Sequence changes in a minibinder against a DNA cytosine methyltransferase

The binder covers an exposed strand edge, with the loops and helical residues beside it, on a DNA cytosine methyltransferase from Eubacteriales. The structures and binding outcomes described here are all in silico predictions, drawn from a model's assessment of the interface.

The target sequence, possibly one domain of the enzyme, is: MYPTFKTDNPVRLIELFAGVGSQAMALRNLGVPFEHYLMSEWEMHATASYKAIHMADDDTDYSAEMSSEDVIQALTQLGISVDGKKPLTEEQIRSHSYSDAWRRECYNNIKATHNLVNICSMRGGDLAITNTDRYTYLMTYSFP

The starting binder, of 65 residues, is: MSLEIEADNNIDIDDIEFSDDVTEEEKETILKLLKLVKEDVKDLDPKIKVIFSKKDGILSIFIKN

Predicted starting complex, target first:
């Protein structure tokens, strides 16, 4: 259930531990105008689901100008996870268990969903809450 | 049990009273997130409202002018 007061400004949603984007789905079902401003989800299968549900039409290759090494370094710095329990190391991301195509898919899903990935490394300013005279911000965090 | 607290751009984190059903782990997470929000809003218009609530396992922080 969303906050109890109305706003006339458009809503920018910041969905932490977004999973499949249940809060975005709830806003849509209620007819609340909003944009997918930011999300945080480090588990890559969940990010893929979020993208498929909420950004299905974004087929941009955000990795097009990146080498395979660039993609590996970017995913390592972001701290992606496949088990939802710990981040993959650079060695694991680089291993033959994961293809270049899979790494690029992860990167593209992260970019398409505006995914910050790792909430634990967030600092002041990372939420980009600005222009509050024009935008209302709703930040949600789902506890397990 | 719902929690609902309203603040301005100067969030007083130290005065928050949590209901009995909020676990210590949840309190730690809530306080961390509020500290991040406090940093993002501290230089904004003091007329903004920051409304935070926890209901049904979801923390919501609503920021509006």
């Amino acid at each position: 259930m969303y906050p109890t007061f109305k706003t006339d400004n458009p809503v920018r949603l910041i969905e932490l531990f977004a999973g499949v984007g249940s809060q975005a789905m709830a806003l849509r079902n209620l007819g609340v105008p909003f944009e997918h401003y930011l999300m945080s989800e480090w588990e890559m299968h969940a990010t893929a689901s979020y993208k498929a549900i909420h950004m299905a039409d974004d087929d941009t290759d955000y990795s097009a100008e990146m080498s395979s090494e660039d993609v590996i370094q970017a995913l390592t710095q972001l701290g992606i996870s496949v088990d939802g329990k710990k981040p993959l190391t650079e060695e694991q991301i680089r291993s033959h268990s994961y293809s270049d195509a899979w790494r690029r898919e992860c990167y593209n899903n992260i970019k398409a969903t505006h995914n910050l990935v790792n909430i634990c490394s967030m600092r002041g300013g990372d939420l980009a809450i600005t222009n509050t005279d024009r935008y209302t911000y709703l930040m949600t965090y789902s506890f397990p | 049990m719902s929690l609902e607290i309203e603040a301005d751009n100067n969030i007083d984190i130290d005065d928050i009273e949590f209901s009995d059903d909020v676990t210590e782990e949840e309190k730690e997470t809530i306080l961390k997130l509020l500290k991040l929000v406090k940093e993002d809003v501290k230089d904004l218009d003091p007329k903004i409202k920051v409304i935070f609530s926890k209901k049904d396992g979801i923390l919501s922080i609503f920021i509006k002018n």

The binder's third strand pairs with the target's edge, with G57, L59, I61 and I63 making backbone hydrogen bonds to target F143, Y141, M139 and Y137, respectively. Its first helix lies alongside, where D40 hydrogen bonds to the backbone of target G125 and L127. Each variant is made from the incumbent, the best design so far, and residues belong to the binder unless assigned to the target.

1. The V41M, I61L, F62Q variant is predicted to bind far less tightly than the starting design. In the pairing strand, F62 lies against target P3, F5, T136 and L138, of which glutamine retains only T136. L61 keeps its backbone bond to target M139 but loses the side-chain contact, and M41 in the helix finds no lasting partner. Reduced nonpolar contact is a likely cause.

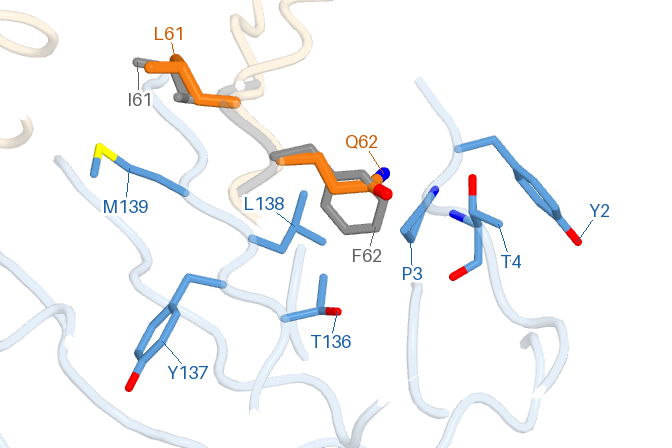
F62Q and I61L near target P3, T136, L138 and M139, with old side chains gray, new ones orange and target residues blue. Dashes in these pictures mark polar contacts in a single prediction; the text goes by what most predictions agree on, which may be fewer bonds.

2. With I58N, L59Y and I61M, the modelled interaction is severely undermined. Strand pairing survives, and Y59 and M61 add packing against target Y141, but N58 only grazes target Q23, on which isoleucine rests. T29 and V37 lose target Y141 and M139, respectively, suggesting that the longer strand side chains displace the helix.

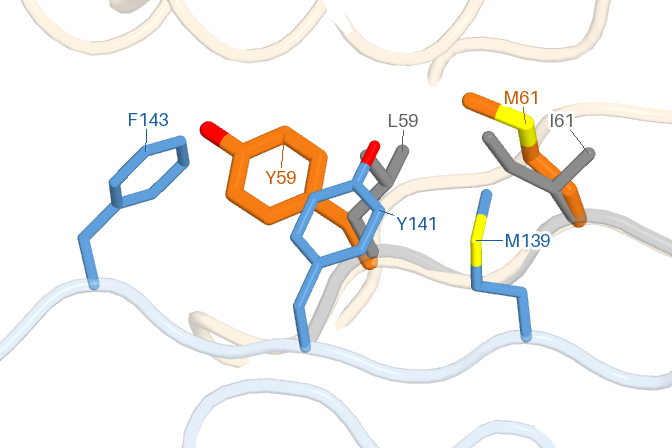
L59Y and I61M beside target M139, Y141 and F143.

3. The predicted interaction of the L36Y, E39T, F62V variant loses much strength against the incumbent. Beforehand, helix residue L36 sits against target M122 and R123, E39 brushes target G124, and F62 covers the patch around target P3. The variant cannot be placed reliably, so contacts do not identify the cause.

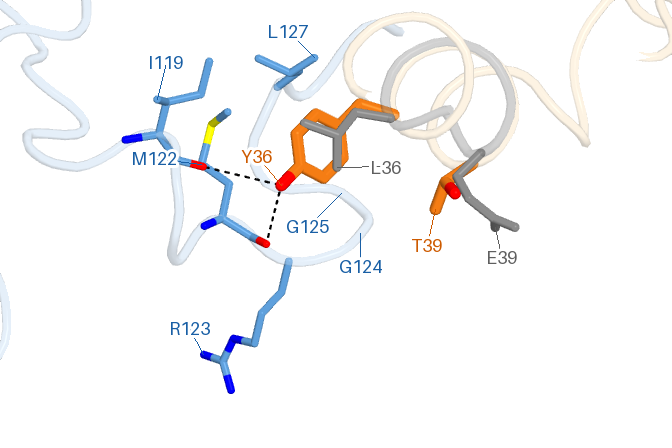
L36Y and E39T near target M122, R123 and G124.

4. The complex of the target with the D40L, I48D, F62H variant is expected to be far weaker than the incumbent's. No dependable binding geometry emerges. Leucine cannot reproduce the hydrogen bonds of D40 to the target backbone, a plausible cost. However, position 62 also becomes more polar, and position 48, in the second strand near target T132, gains a charge.

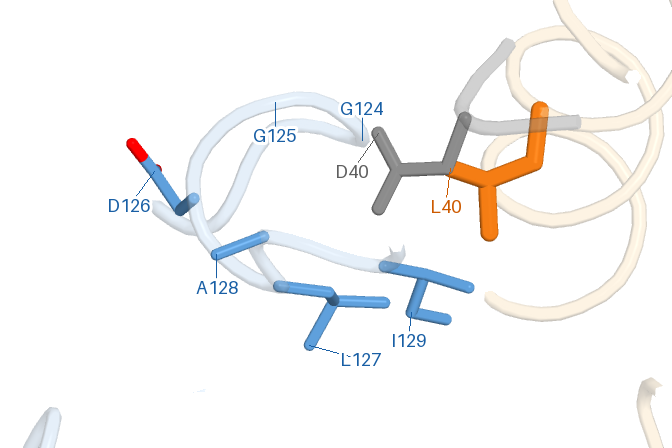
D40L beside the target loop from G124 to I129.

5. Owing to V37W and K55Y, the computed interaction is greatly weakened. Helix residue V37 rests on target M139, whereas K55, in a loop, scarcely reaches target M1. Tryptophan may be too large for the valine's space, although the variant's placement is too uncertain to confirm this.

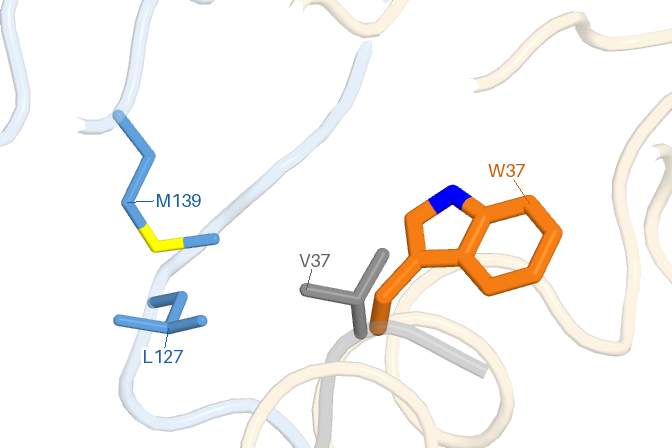
V37W with target L127 and M139.

6. The interaction made by the K32L, I61L variant falls far below the incumbent's in predicted strength. L32 gives up the lysine's faint contact with target I119 and C120, while L61 still bonds to and touches target M139. Along the helix, I30, V37 and D40 lose packing against target F143, M139 and I129, respectively, which suggests poorer seating.

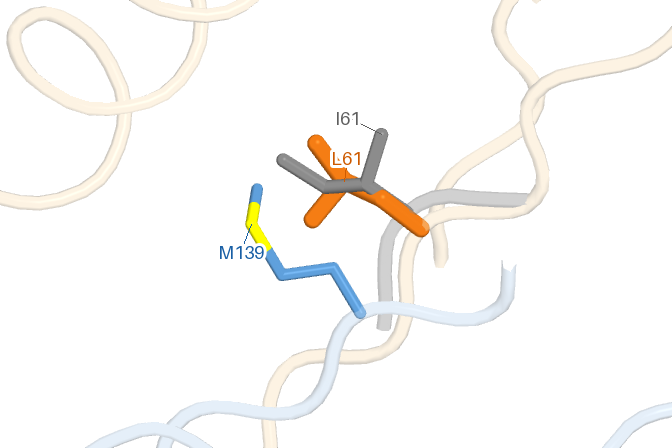
I61L against target M139.

7. The K32L, K55I variant is modelled as binding far less tightly than the incumbent. Both lysines are marginal to the interface, and neither replacement holds a contact. I48 gains target T132, but V37 loses target M139 and F62 loses target T136. K32L is shared with the previous variant and is therefore suspect, though it is not tested alone.

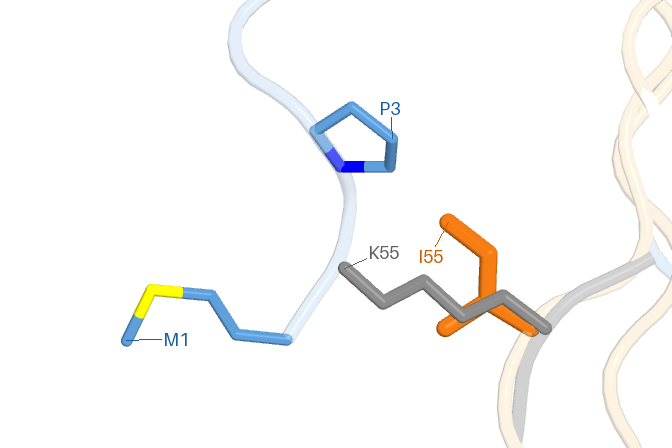
K55I near target M1 and P3.

8. With I58L and F62V, the predicted interaction is reinforced, and this variant becomes the incumbent. L58 keeps the contact with target Q23, while V62 retains target P3 and F5 and releases target T136 and L138. V37 and V41 now meet target I129, and K32 hydrogen bonds to the backbone of target C120. These helix gains may outweigh the withdrawal of K54 and L59 from target F143. Evidently F62V need not be harmful, despite variant 3.

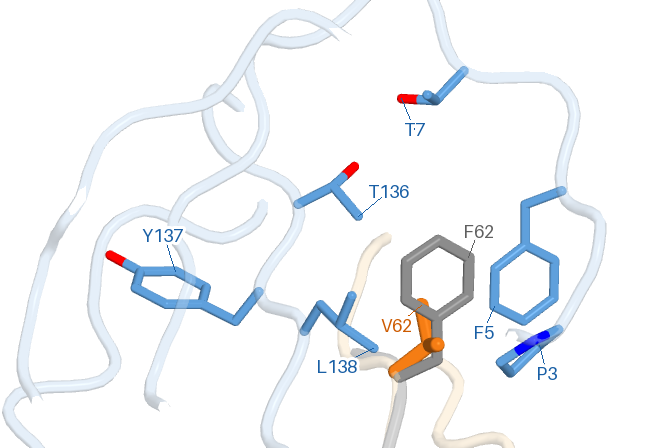
F62V among target P3, F5, T136 and L138.

9. The computed interaction of the E39V, F52R variant loses much strength against the new incumbent. Position 39 moves from target G124 to target L127 and I129, and arginine in the second strand abandons the aromatic contact of F52 with target F143. The binder shifts, separating K32 from target C120 and L36 from target M122 and R123, which probably contributes to the loss.

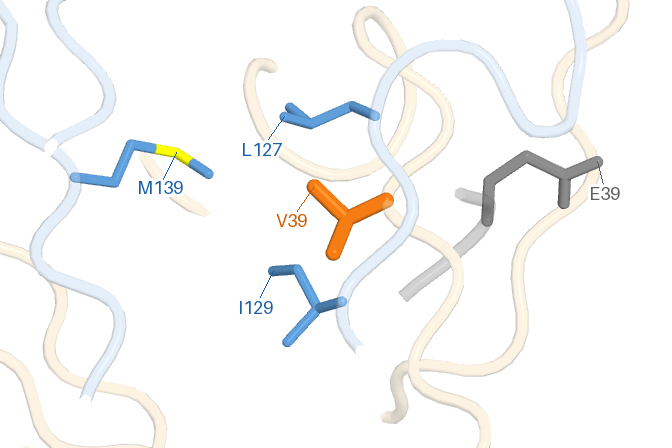
E39V near target L127, I129 and M139, with the old binder laid onto the new pose.

10. The F52W, L58Q, N65V variant is predicted to form a far looser complex than the incumbent. W52 still meets target F143, and Q58 trades packing against target Q23 for a hydrogen bond to target S142. At the terminus, V65 stays against target T132 and D133 but lacks the asparagine's hydrogen bonds to the former. Either exchange could be costly, as could the larger ring.

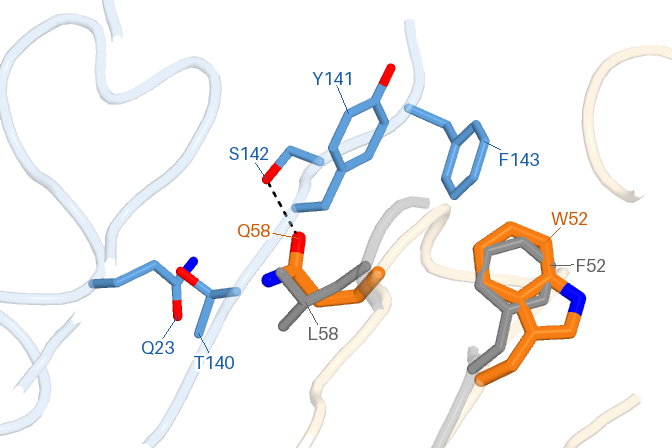
L58Q and F52W with target Q23, S142 and F143.

11. Through P46T, I61P and V62Y, the modelled interaction is badly undermined. In the incumbent, loop residue P46 touches target T132, I61 pairs with target M139, and V62 meets target P3 and F5. The variant has no well-defined position. Proline lacks the amide hydrogen used in strand pairing, making I61P a likely but unproven cause.

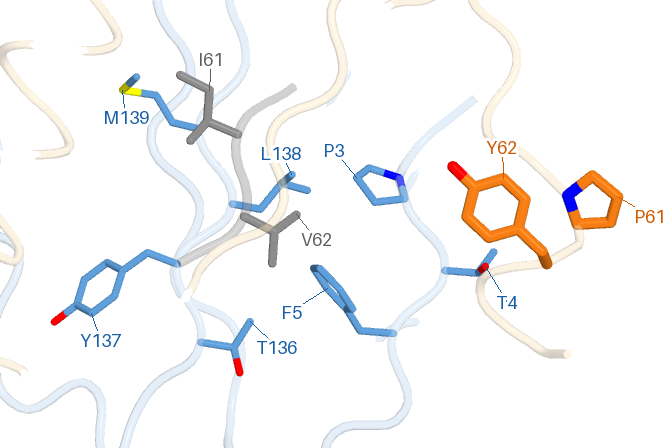
V62Y and I61P near target P3, F5 and M139, with the variant laid onto the earlier design's pose.

12. The interaction made by the S60W, I63Y variant is expected to be far weaker than the incumbent's. In the pairing strand, S60 touches target P3, and tryptophan adds target Y2, L138 and T140. Y63 preserves the contacts with target I129 and Y137. However, K32, L33 and V37 lose target C120, L16 and I129, respectively, so bulk on the strand may come at the helix's expense.

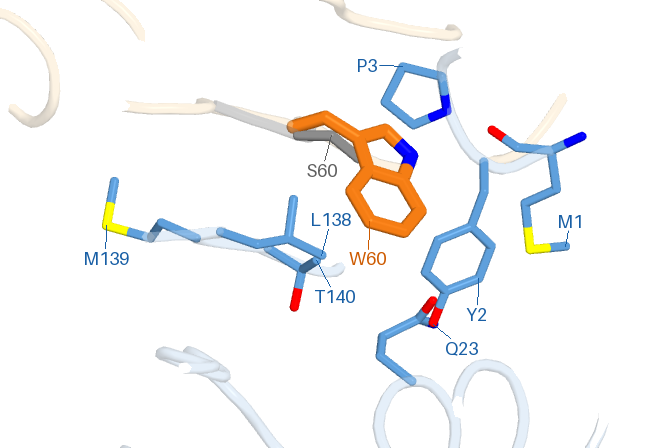
S60W among target Y2, P3, L138 and T140.

13. The D40E, V41L, L59Y variant is computed to bind far less tightly than the incumbent. There, D40 hydrogen bonds to the backbone of target G125, A128 and I129, V41 touches target I129, and L59 pairs with target Y141. Every replacement is larger and no reliable arrangement results, suggesting limited room even when the charge is conserved.

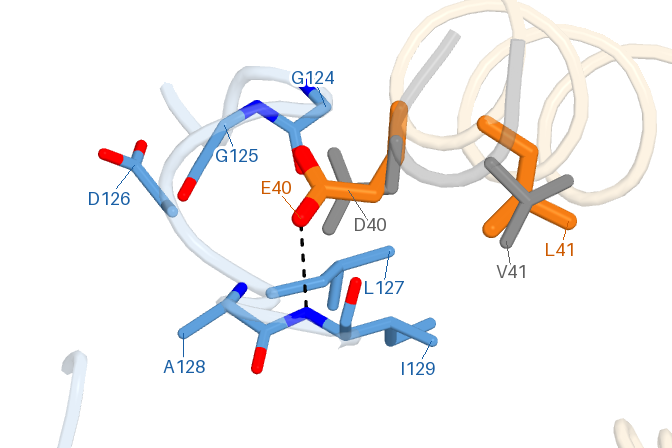
D40E and V41L beside the target loop from G124 to I129.

14. With E26D, I30L and L36A in the helix, the predicted interaction is sharply weakened. D26 maintains contact with target F143, but L30 loses it, and A36 only skims target M122 and R123, against which leucine fits. V37 also leaves target M139. Thinner hydrophobic packing is a reasonable explanation, despite a new hydrogen bond from D56 to target M1.

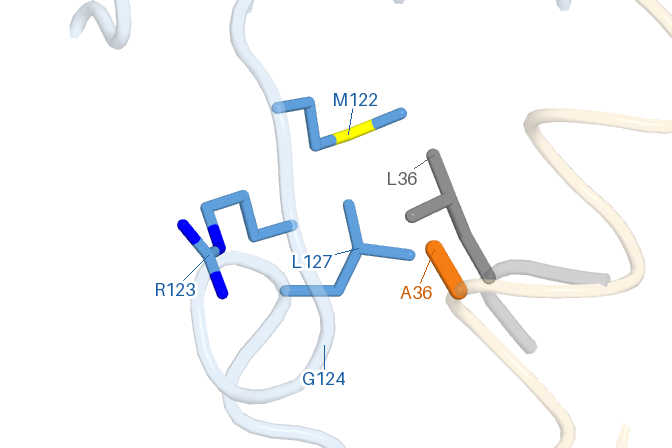
L36A near target M122, R123, G124 and L127.

15. The modelled interaction of the F52D, N65H variant loses a great deal of strength against the incumbent. H65 reproduces the asparagine's contacts with target T132 and D133, whereas D52 hardly reaches target F143. V37 also loses target M139. As in variant 9, placing a charge where a ring meets target F143 seems unfavorable, although neither variant isolates that change.

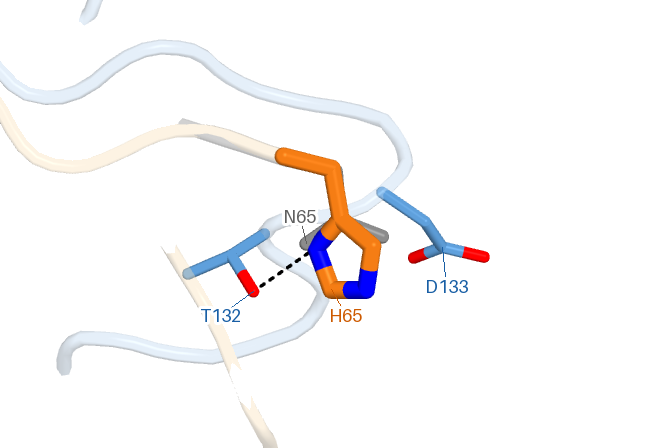
N65H with target T132 and D133.

16. The V62M, N65W variant is predicted to bind less tightly than the incumbent. M62 keeps target P3 and F5 and adds target T136. W65 retains the backbone bond to target T132 but loses the side-chain hydrogen bond and packing there, which may outweigh that addition.

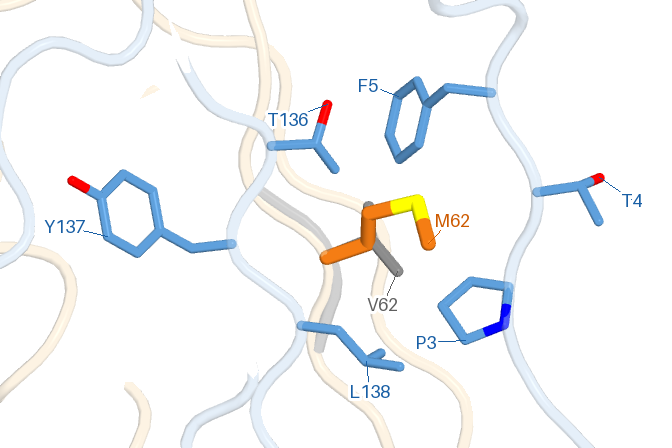
V62M among target P3, F5 and T136.

17. With P46V, G57N and I61V, the computed interaction is reinforced, and this variant becomes the incumbent. N57 keeps the backbone bond to target F143 and adds packing that glycine does not supply. V46 still touches target T132, and V61 preserves both pairing and packing with target M139. The added contact and valine's preference for strands may both help, offsetting losses such as that of L33 with target L16, but their shares cannot be separated.

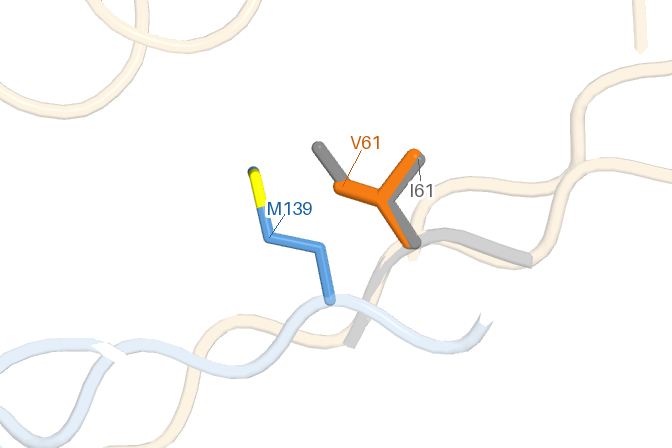
I61V against target M139.

The best design overall is variant 17, which carries P46V, G57N, I58L, I61V and F62V. Its interface is modelled with confidence, and it is predicted to bind far better than the starting design.

Its sequence is: MSLEIEADNNIDIDDIEFSDDVTEEEKETILKLLKLVKEDVKDLDVKIKVIFSKKDNLLSVVIKN

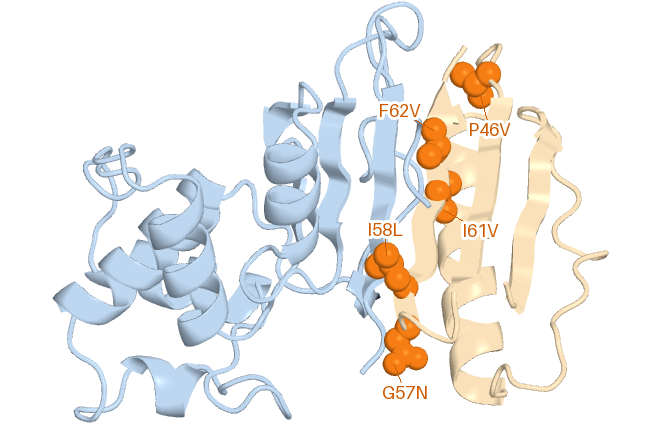
The final complex, with the target pale blue, the binder pale orange and the side chains that differ from the start as orange spheres.

Against this target, the predictions favor a binder strand that pairs through positions 57, 59, 61 and 63 and carries side chains of modest size. The preferred combination has asparagine at 57, leucine at 58 and 59, and beta-branched residues from 61 to 63. Beside it, the helix presents nonpolar I30, L33, L36, V37 and V41 to target F143, Y141, M122, M139 and I129, respectively, while F52 supplies a ring against target F143. The favored polar residues are a short carboxylate at 40 for the backbone of the target loop, lysine at 32 for the backbone of target C120, and asparagine at 65 beside target T132.

The predictions disfavor variants with proline in the pairing strand, large aromatics at 36, 37, 59 or 60, a charge at 52, or a replacement for K32 or D40. Because every variant combines changes, these preferences remain inferences. Several variants predicted to be far weaker share the loss of contact between V37 and target M139, suggesting that new contacts are worth little unless the helix stays seated.